Designing a minibinder against a Weissella cibaria hydrolase

The target was an alpha/beta hydrolase family protein from Weissella cibaria.

Target sequence: MVNHYGEQDFRDVIAGLDVALQRFGEYIDANQQIIISGSYGGFMTTWAIGHTSRFEAAISQRPVTEWLHLTGASDIGYNFVQDEMGANPYTPAGREELIKRSPITYAAQVKTPLLMLHGEYDLRTPIVQTEMYYTAIKTLTDTPVEMVRFPQAWHGVSRNGLPNLRETRLTVMFDWLQKTLA

Starting minibinder sequence: SSLYKALQVVDDELEEDEDAVAILIREPKRPITVIVITADGKYRFRLRIYDDDGNVIKEILEEEDINN

Predicted starting complex, target first:
């Protein structure tokens, strides 16, 4: 079974970024790089900032941060985790593997200012995923981190939620970046 | 502002592809660049350059398998 999360997929994101910067070289030499993603990409944002400090700021939306919790708490739970991670979350060996591959395991290394956005109704990636990561960053580091909760918001809220929620999310991100990168 | 326009672009791109990751590049005295990369063992990227008023002044669309 192909193992994607936090290995080849992370390396591919970094390689793709580097290739893009090199091919359009007039933009390489002085920049602030800001990583933004959601859902699966939200996992990638939290994974990345635990393994590199190249980003000046990060925004993660409705991420997966802890695979063992996801197994029991997500509406797609066990089958998704076993199929995508190739590790059985109900065996000692599988649990150990999933701990190593959970972004929260590397929270103490995070130096990138982080904004986390999450809908409170999310059954796909429960908001506890964000709450656990936020708490870990606050406990283990002095890195700025904020969490914003959206009442009445489901996993797909950015795409099929109430119209004012899109503009509210964009305003939250804009204001936070302005403040953080000032 | 060009930042808000860039965030709108990012939100639209991430809405289309939940496997995507967006990177905003801010440089002194240069417009914001948006790079979108798909995290599935291949990559595709789009570069959009905005002026200070949030208008696109250059767009380079490039989709490329990282293994090419």
């Amino acid at each position: 079974m192909v193992n994607h999360y936090g290995e080849q997929d992370f390396r591919d994101v970094i390689a793709g970024l580097d290739v893009a910067l090199q091919r359009f070289g007039e933009y390489i030499d002085a920049n602030q790089q800001i990583i933004i993603s959601g859902s699966y990409g939200g996992f990638m944002t939290t994974w990345a900032i635990g393994h590199t400090s190249r980003f000046e700021a990060a925004i993660s939306q409705r991420p997966v941060t802890e695979w063992l919790h996801l197994t029991g708490a997500s509406d797609i739970g066990y089958n998704f985790v076993q199929d995508e991670m190739g590790a059985n979350p109900y065996t000692p060996a599988g649990r150990e593997e999933l701990i190593k591959r959970s972004p929260i395991t590397y929270a103490a290394q995070v130096k990138t200012p982080l904004l986390m956005l999450h809908g409170e109704y999310d059954l796909r990636t429960p908001i506890v995923q964000t709450e656990m990561y936020y708490t870990a960053i606050k406990t283990l580091t002095d890195t700025p981190v904020e969490m914003v909760r959206f009442p009445q918001a489901w996993h797909g809220v950015s795409r099929n939620g109430l119209p004012n929620l899109r503009e509210t999310r964009l305003t939250v991100m804009f204001d936070w970046l302005q403040k953080t990168l000032a | 502002s060009s930042l808000y326009k860039a965030l709108q672009v990012v939100d639209d791109e991430l809405e289309e592809d939940e496997d995507a990751v967006a990177i905003l590049i801010r440089e002194p005295k240069r417009p914001i660049t948006v790079i979108v990369i798909t995290a599935d063992g291949k990559y595709r990227f789009r570069l959009r350059i905005y002026d200070d008023d949030g208008n696109v002044i250059k767009e380079i669309l490039e989709e490329e398998d990282i293994n090419n």

Every structure and every change in binding described here was predicted, not measured.

The first trial put phenylalanine in place of the binder's Tyr4 and aspartate in place of Leu14, and predicted binding deteriorated against the starting design, our parent sequence. Both positions lay in the binder's first helix. Phenylalanine kept the tyrosine's packing against target Leu170 and Phe174. Aspartate gave up the leucine's contact with target Ile36 and Ser37 for a hydrogen bond to the Gly38 backbone and a salt bridge with Arg62. Those bonds may not have repaid the cost of stripping water from a charge, though the two mutations could not be judged separately.

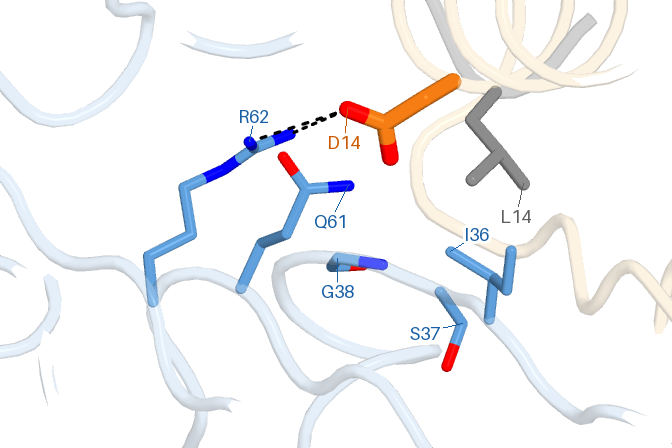
Aspartate (orange) in place of binder Leu14 (gray), with target Ile36, Ser37, Gly38, Gln61 and Arg62 in blue. Here and below, any dashes link polar atoms that lie close in one sampled model; some don't hold up in repeat predictions, and the text doesn't count them.

With phenylalanine in place of the binder's Leu3, the complex was likely no different in strength from that of the parent sequence, which was kept. This helical leucine had rested on target Phe174, Leu177 and Gln178. The ring held on to Phe174 and Leu177 and reached Ile34, while binder Arg26 lost its own contact with that isoleucine. The larger side chain seemed merely to redistribute the packing.

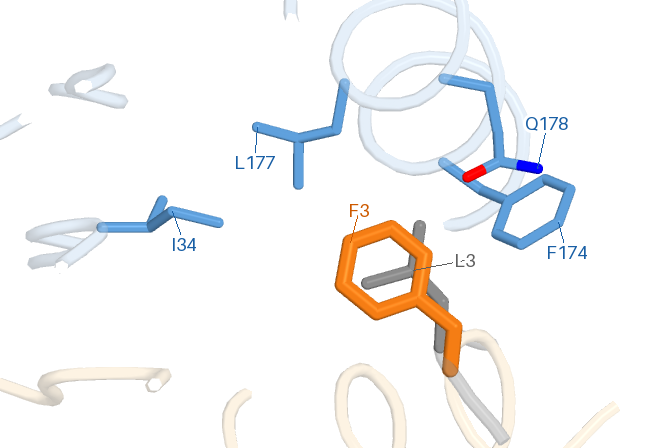
Phenylalanine in place of binder Leu3, with target Ile34, Phe174, Leu177 and Gln178.

Given glutamate in place of the binder's Ala20 and leucine in place of Phe45, predicted binding dropped. Position 20, in a loop, only grazed target Ser37 and Gly41 with either side chain. On the third strand, Phe45 had covered target Val19, Ala20 and Phe24, whereas leucine reached only the alanine. Losing the broad ring against this hydrophobic helix was a plausible cause, although the added charge could have contributed.

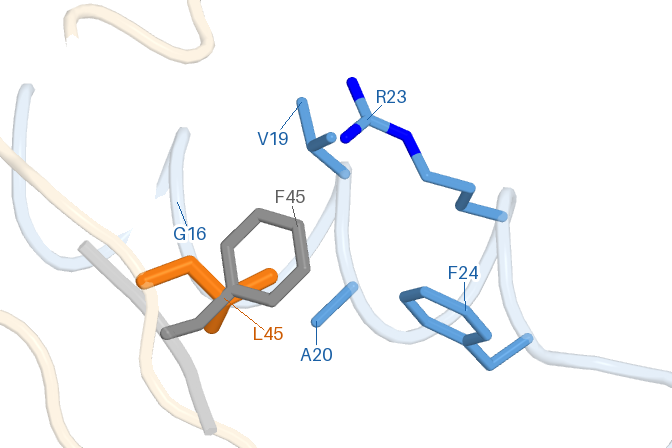
Leucine in place of binder Phe45, with target Gly16, Val19, Ala20, Arg23 and Phe24.

The computed effect of valine in place of Ile60, on the binder's fourth strand, was neutral. Both side chains lay against target Phe24, so the extra methyl group of isoleucine appeared dispensable. The parent sequence stayed as it was.

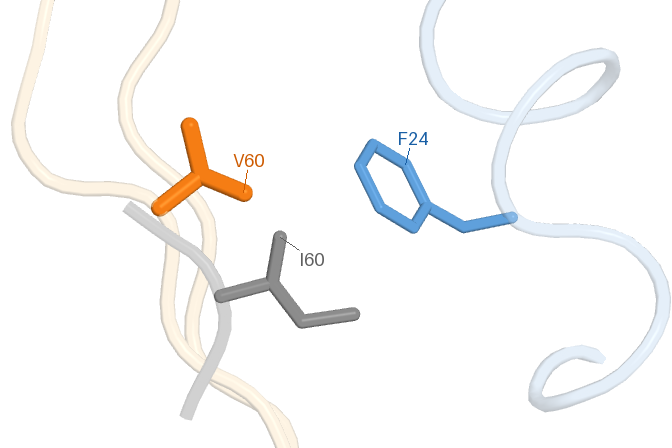
Valine in place of binder Ile60, with target Phe24.

Bearing lysines in place of both Leu14 and Ile23, the binder was predicted to bind far less strongly. Leu14 had packed against target Ile36 and Ser37, and Ile23, on the binder's first strand, against target Leu17, Gln33 and Phe55. The variant could not be placed reliably on the target, so there were no new contacts to interpret. Charges at these largely hydrophobic sites probably disrupted the fit, but the share of each lysine was unknown.

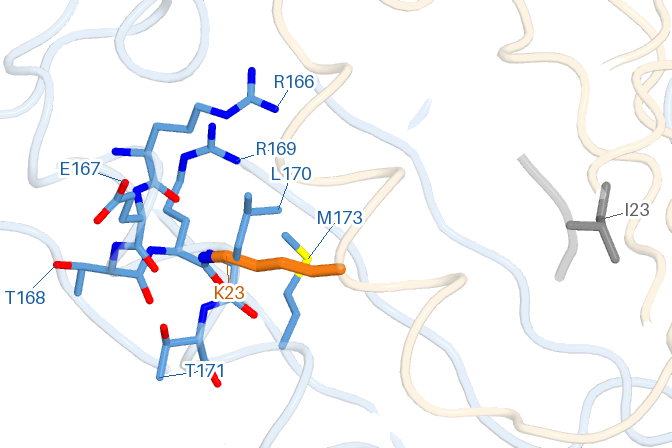
Lysine in place of binder Ile23, with the variant laid onto the earlier design's pose and target Arg166 through Thr171 and Met173 drawn.

The next trial put serine in place of the binder's Pro28, and modelled binding weakened relative to the parent sequence. The loop proline had leaned on target Ala30, while serine found no lasting partner. Farther away, binder Glu15 lost its contact with target Arg159. Proline restricts the backbone, so a more flexible loop may have added to the cost of the lost packing.

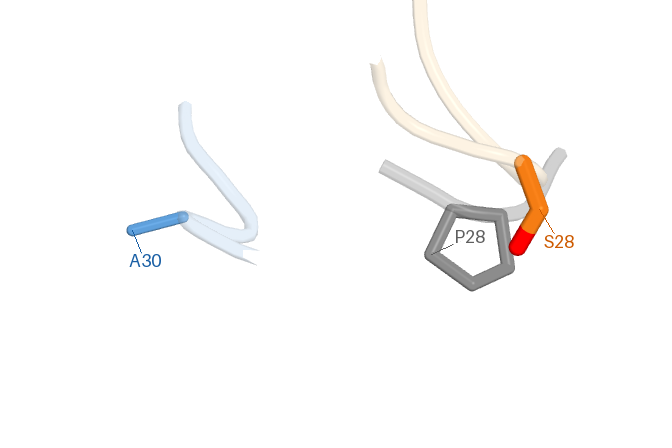
Serine in place of binder Pro28, with target Ala30.

With leucine in place of the binder's Tyr4 and arginine in place of Leu14, the complex was likely looser. Leu4 still met target Phe174 but no longer Leu170. Arg14 left target Ile36, lay along Ser37 and Gly38, and hydrogen bonded to the Gly38 backbone, bringing its positive charge close to target Arg62. Binder Glu18 also lost its backbone hydrogen bond with target Gly41. Charge repulsion and thinner packing could each have mattered.

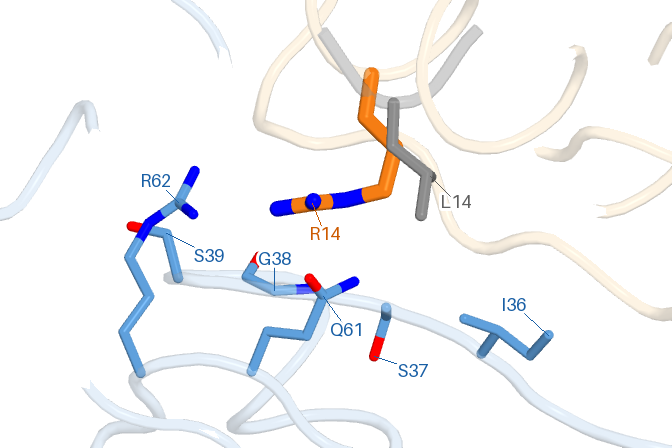
Arginine in place of binder Leu14, with target Ile36 through Ser39, Gln61 and Arg62.

Tyrosine in place of Glu62, on the binder's fourth strand, had a neutral effect on predicted binding. Glutamate had formed a salt bridge with target Arg23. Tyrosine hydrogen bonded to that arginine and packed against it and the neighboring Val19 and Phe24. The new packing apparently about made up for the lost charge pair, and the starting design remained the parent sequence.

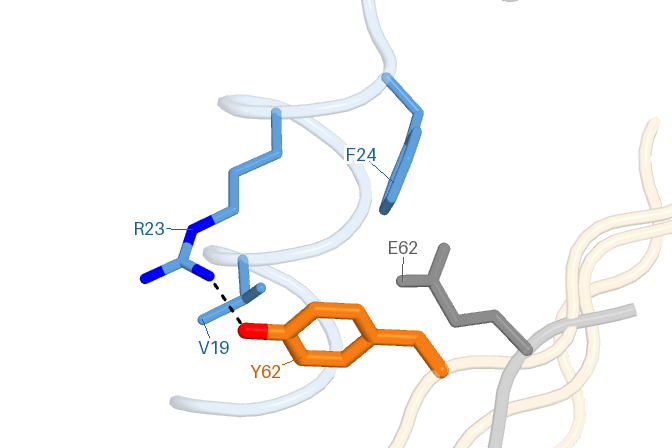
Tyrosine in place of binder Glu62, with target Val19, Arg23 and Phe24.

Carrying tyrosine in place of Arg26, the binder was predicted to bind more strongly. At this position on its first strand, both residues paired with the backbone of target Gln32 and touched Ile34 and Leu181, although the arginine's additional hydrogen bond to Gln32 was lost. Elsewhere, binder Tyr4 gained a hydrogen bond to target Glu167, and binder Ile25 and Glu27 picked up target Ala30 and Gln32, respectively. An uncharged ring may have suited the hydrophobic neighbors better than arginine did. This variant became the parent sequence.

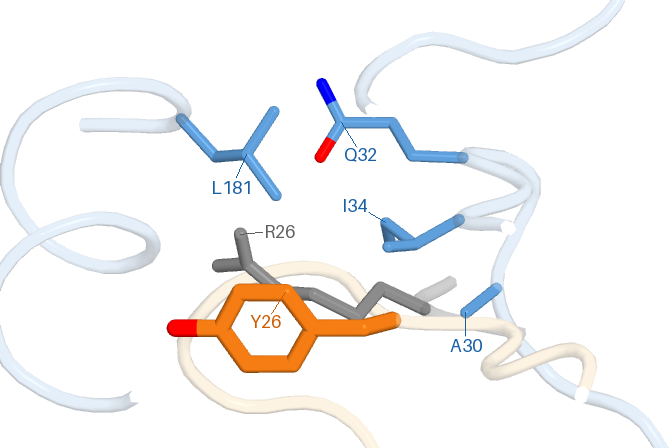
Tyrosine in place of binder Arg26, with target Ala30, Gln32, Ile34 and Leu181.

Then came isoleucine in place of the binder's Thr38 together with alanine in place of Glu64, and predicted binding improved over the parent sequence. On the second strand, threonine had made no consistent contact, whereas isoleucine settled against target Val13. On the fourth strand, Glu64 by now only brushed target Arg23, as did alanine. Binder Glu15 also gained a salt bridge with target Arg169. The new hydrophobic contact was an attractive explanation, but neither mutation was tested alone. Both were carried forward with Tyr26.

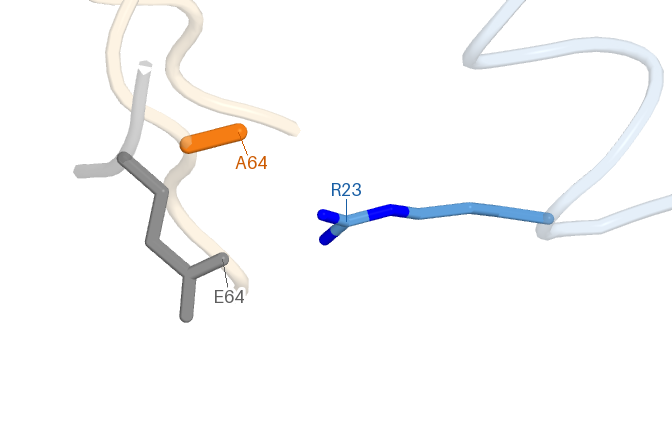
Alanine in place of binder Glu64, with target Arg23.

With glutamine in place of the binder's Leu14, the complex was likely looser than with the new parent sequence. Glutamine stayed against target Ser37, but traded packing on Ile36 for hydrogen bonds to that residue's backbone and to target Gln61. The salt bridge from binder Glu15 to target Arg169 also disappeared. Here position 14 changed alone, and even an uncharged polar residue fell short. That suggested a need for hydrophobic packing, consistent with the aspartate, lysine and arginine trials.

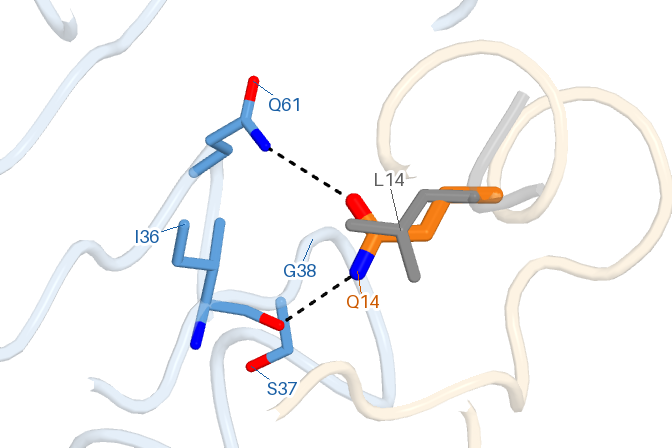
Glutamine in place of binder Leu14, with target Ile36, Ser37, Gly38 and Gln61.

Given leucine in place of Val34, on the binder's second strand, computed binding stayed level. Valine already sat against target Phe24 and Ile28, and leucine kept those contacts while extending to Ala20. The site seemed to accept either hydrophobic side chain without rewarding the longer reach, and the mutation was not kept.

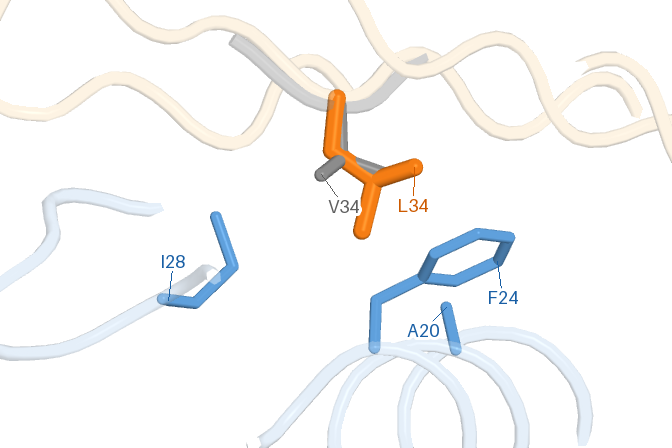
Leucine in place of binder Val34, with target Ala20, Phe24 and Ile28.

The predicted effect of lysine in place of the binder's Tyr26, along with threonine in place of Ile38, was strongly detrimental. In this comparison, tyrosine and lysine each showed only backbone pairing with target Gln32. Returning to threonine removed the contact with target Val13, and binder Glu15 switched its salt bridge from target Arg169 to Arg159. The result fitted a preference for uncharged bulk at position 26 and a hydrophobic group at 38, but the contacts did not fully explain so large a loss.

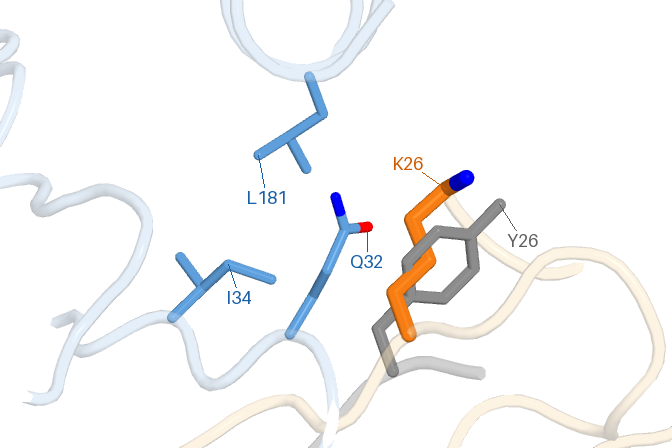
Lysine in place of binder Tyr26, with target Gln32, Ile34 and Leu181.

Bearing tryptophan in place of Leu47, on its third strand, the binder was expected to bind less strongly. Leucine had nestled against target Phe24 and Tyr27. Tryptophan instead met Gly16, Val19 and Ala20, earlier along that target helix, and hydrogen bonded to the Gly16 backbone. Contacts shifted elsewhere too, including loss of the bridge between binder Glu15 and target Arg169. The bulky ring may have been unable to fit the leucine's site without rearranging the interface.

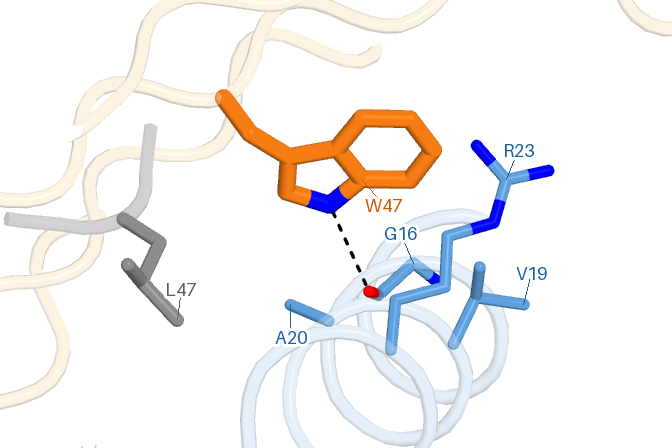
Tryptophan in place of binder Leu47, with the old binder laid onto the new pose and target Gly16, Val19, Ala20 and Arg23 drawn.

Another trial put methionine in place of the binder's Arg30, and predicted binding held steady. The loop arginine had hydrogen bonded to the backbone of target Tyr27. Methionine made no persistent contact, while binder Ile32 came to rest on that tyrosine. The hydrogen bond was perhaps worth little, or was offset by the new packing. Arginine stayed in the parent sequence.

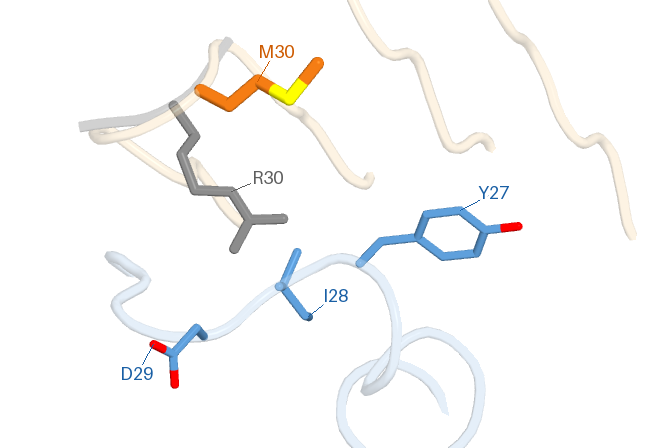
Methionine in place of binder Arg30, with target Tyr27, Ile28 and Asp29.

With valine in place of Leu7, in the binder's first helix, the complex was likely about as tight as before. Leucine had touched target Met173, Phe174 and Leu177, while the shorter valine touched Leu170 and Met173. Binder Leu24 also regained contact with target Ile36. Gains and losses seemed to balance, and the mutation was not adopted.

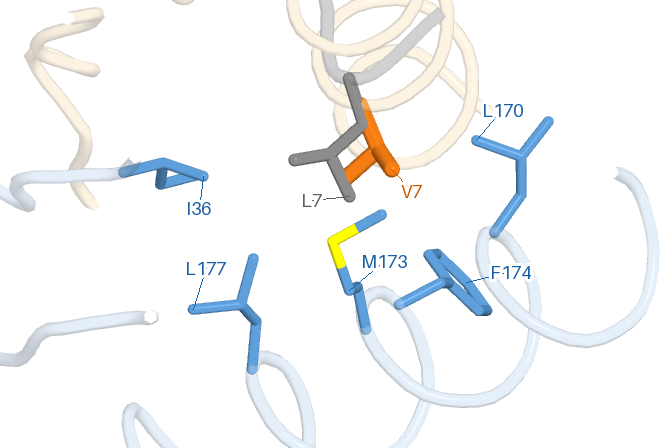
Valine in place of binder Leu7, with target Ile36, Leu170, Met173, Phe174 and Leu177.

The best design overall thus came from the tenth trial, with tyrosine in place of Arg26, isoleucine in place of Thr38 and alanine in place of Glu64. It was predicted to bind far better than the starting design, and its interface was modelled with confidence.

Final minibinder sequence: SSLYKALQVVDDELEEDEDAVAILIYEPKRPITVIVIIADGKYRFRLRIYDDDGNVIKEILEEADINN

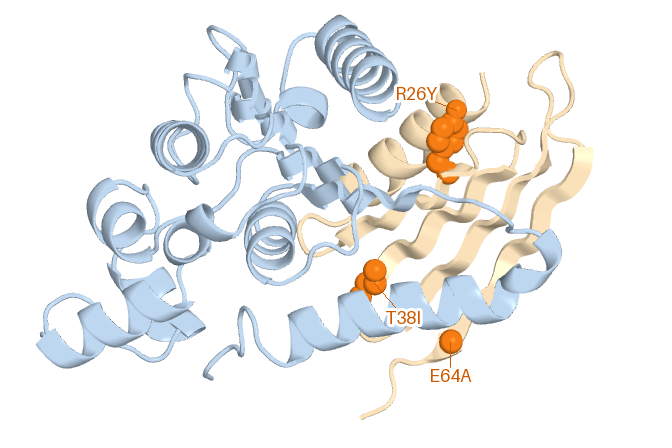
The whole final complex, with the target in pale blue, the binder in pale orange and the side chains that differ from the start as orange spheres.

So what did this target want from a binder? The predictions favored a strand whose backbone, at binder positions 22, 24 and 26, paired with target Ile36, Ile34 and Gln32, while binder Val21, Ile23 and Ile25 supplied hydrophobic packing. They preferred tyrosine to arginine at binder position 26, and favored isoleucine at 38, against target Val13, in combination with alanine at 64.

On the binder's helix, the favored design set hydrophobic or aromatic side chains at positions 3, 4 and 7 around target Phe174, acidic ones at 11, 12 and 15 toward target Arg166 and Arg169, and leucine at 14 against target Ile36. On the binder's sheet, it kept an aromatic ring at 45 and a moderately sized hydrophobic residue at 47, both against target Phe24. Binder positions 3, 7, 30, 34, 60 and 62 tolerated the alternatives tried without benefiting.

The predictions argued against a polar residue at binder position 14, even one making new hydrogen bonds, against tryptophan at 47, and against exchanging Pro28 for serine. Less certainly, since these came paired with other mutations, they also disfavored a charge at 14, lysine at 23 or 26, and loss of the ring at 45.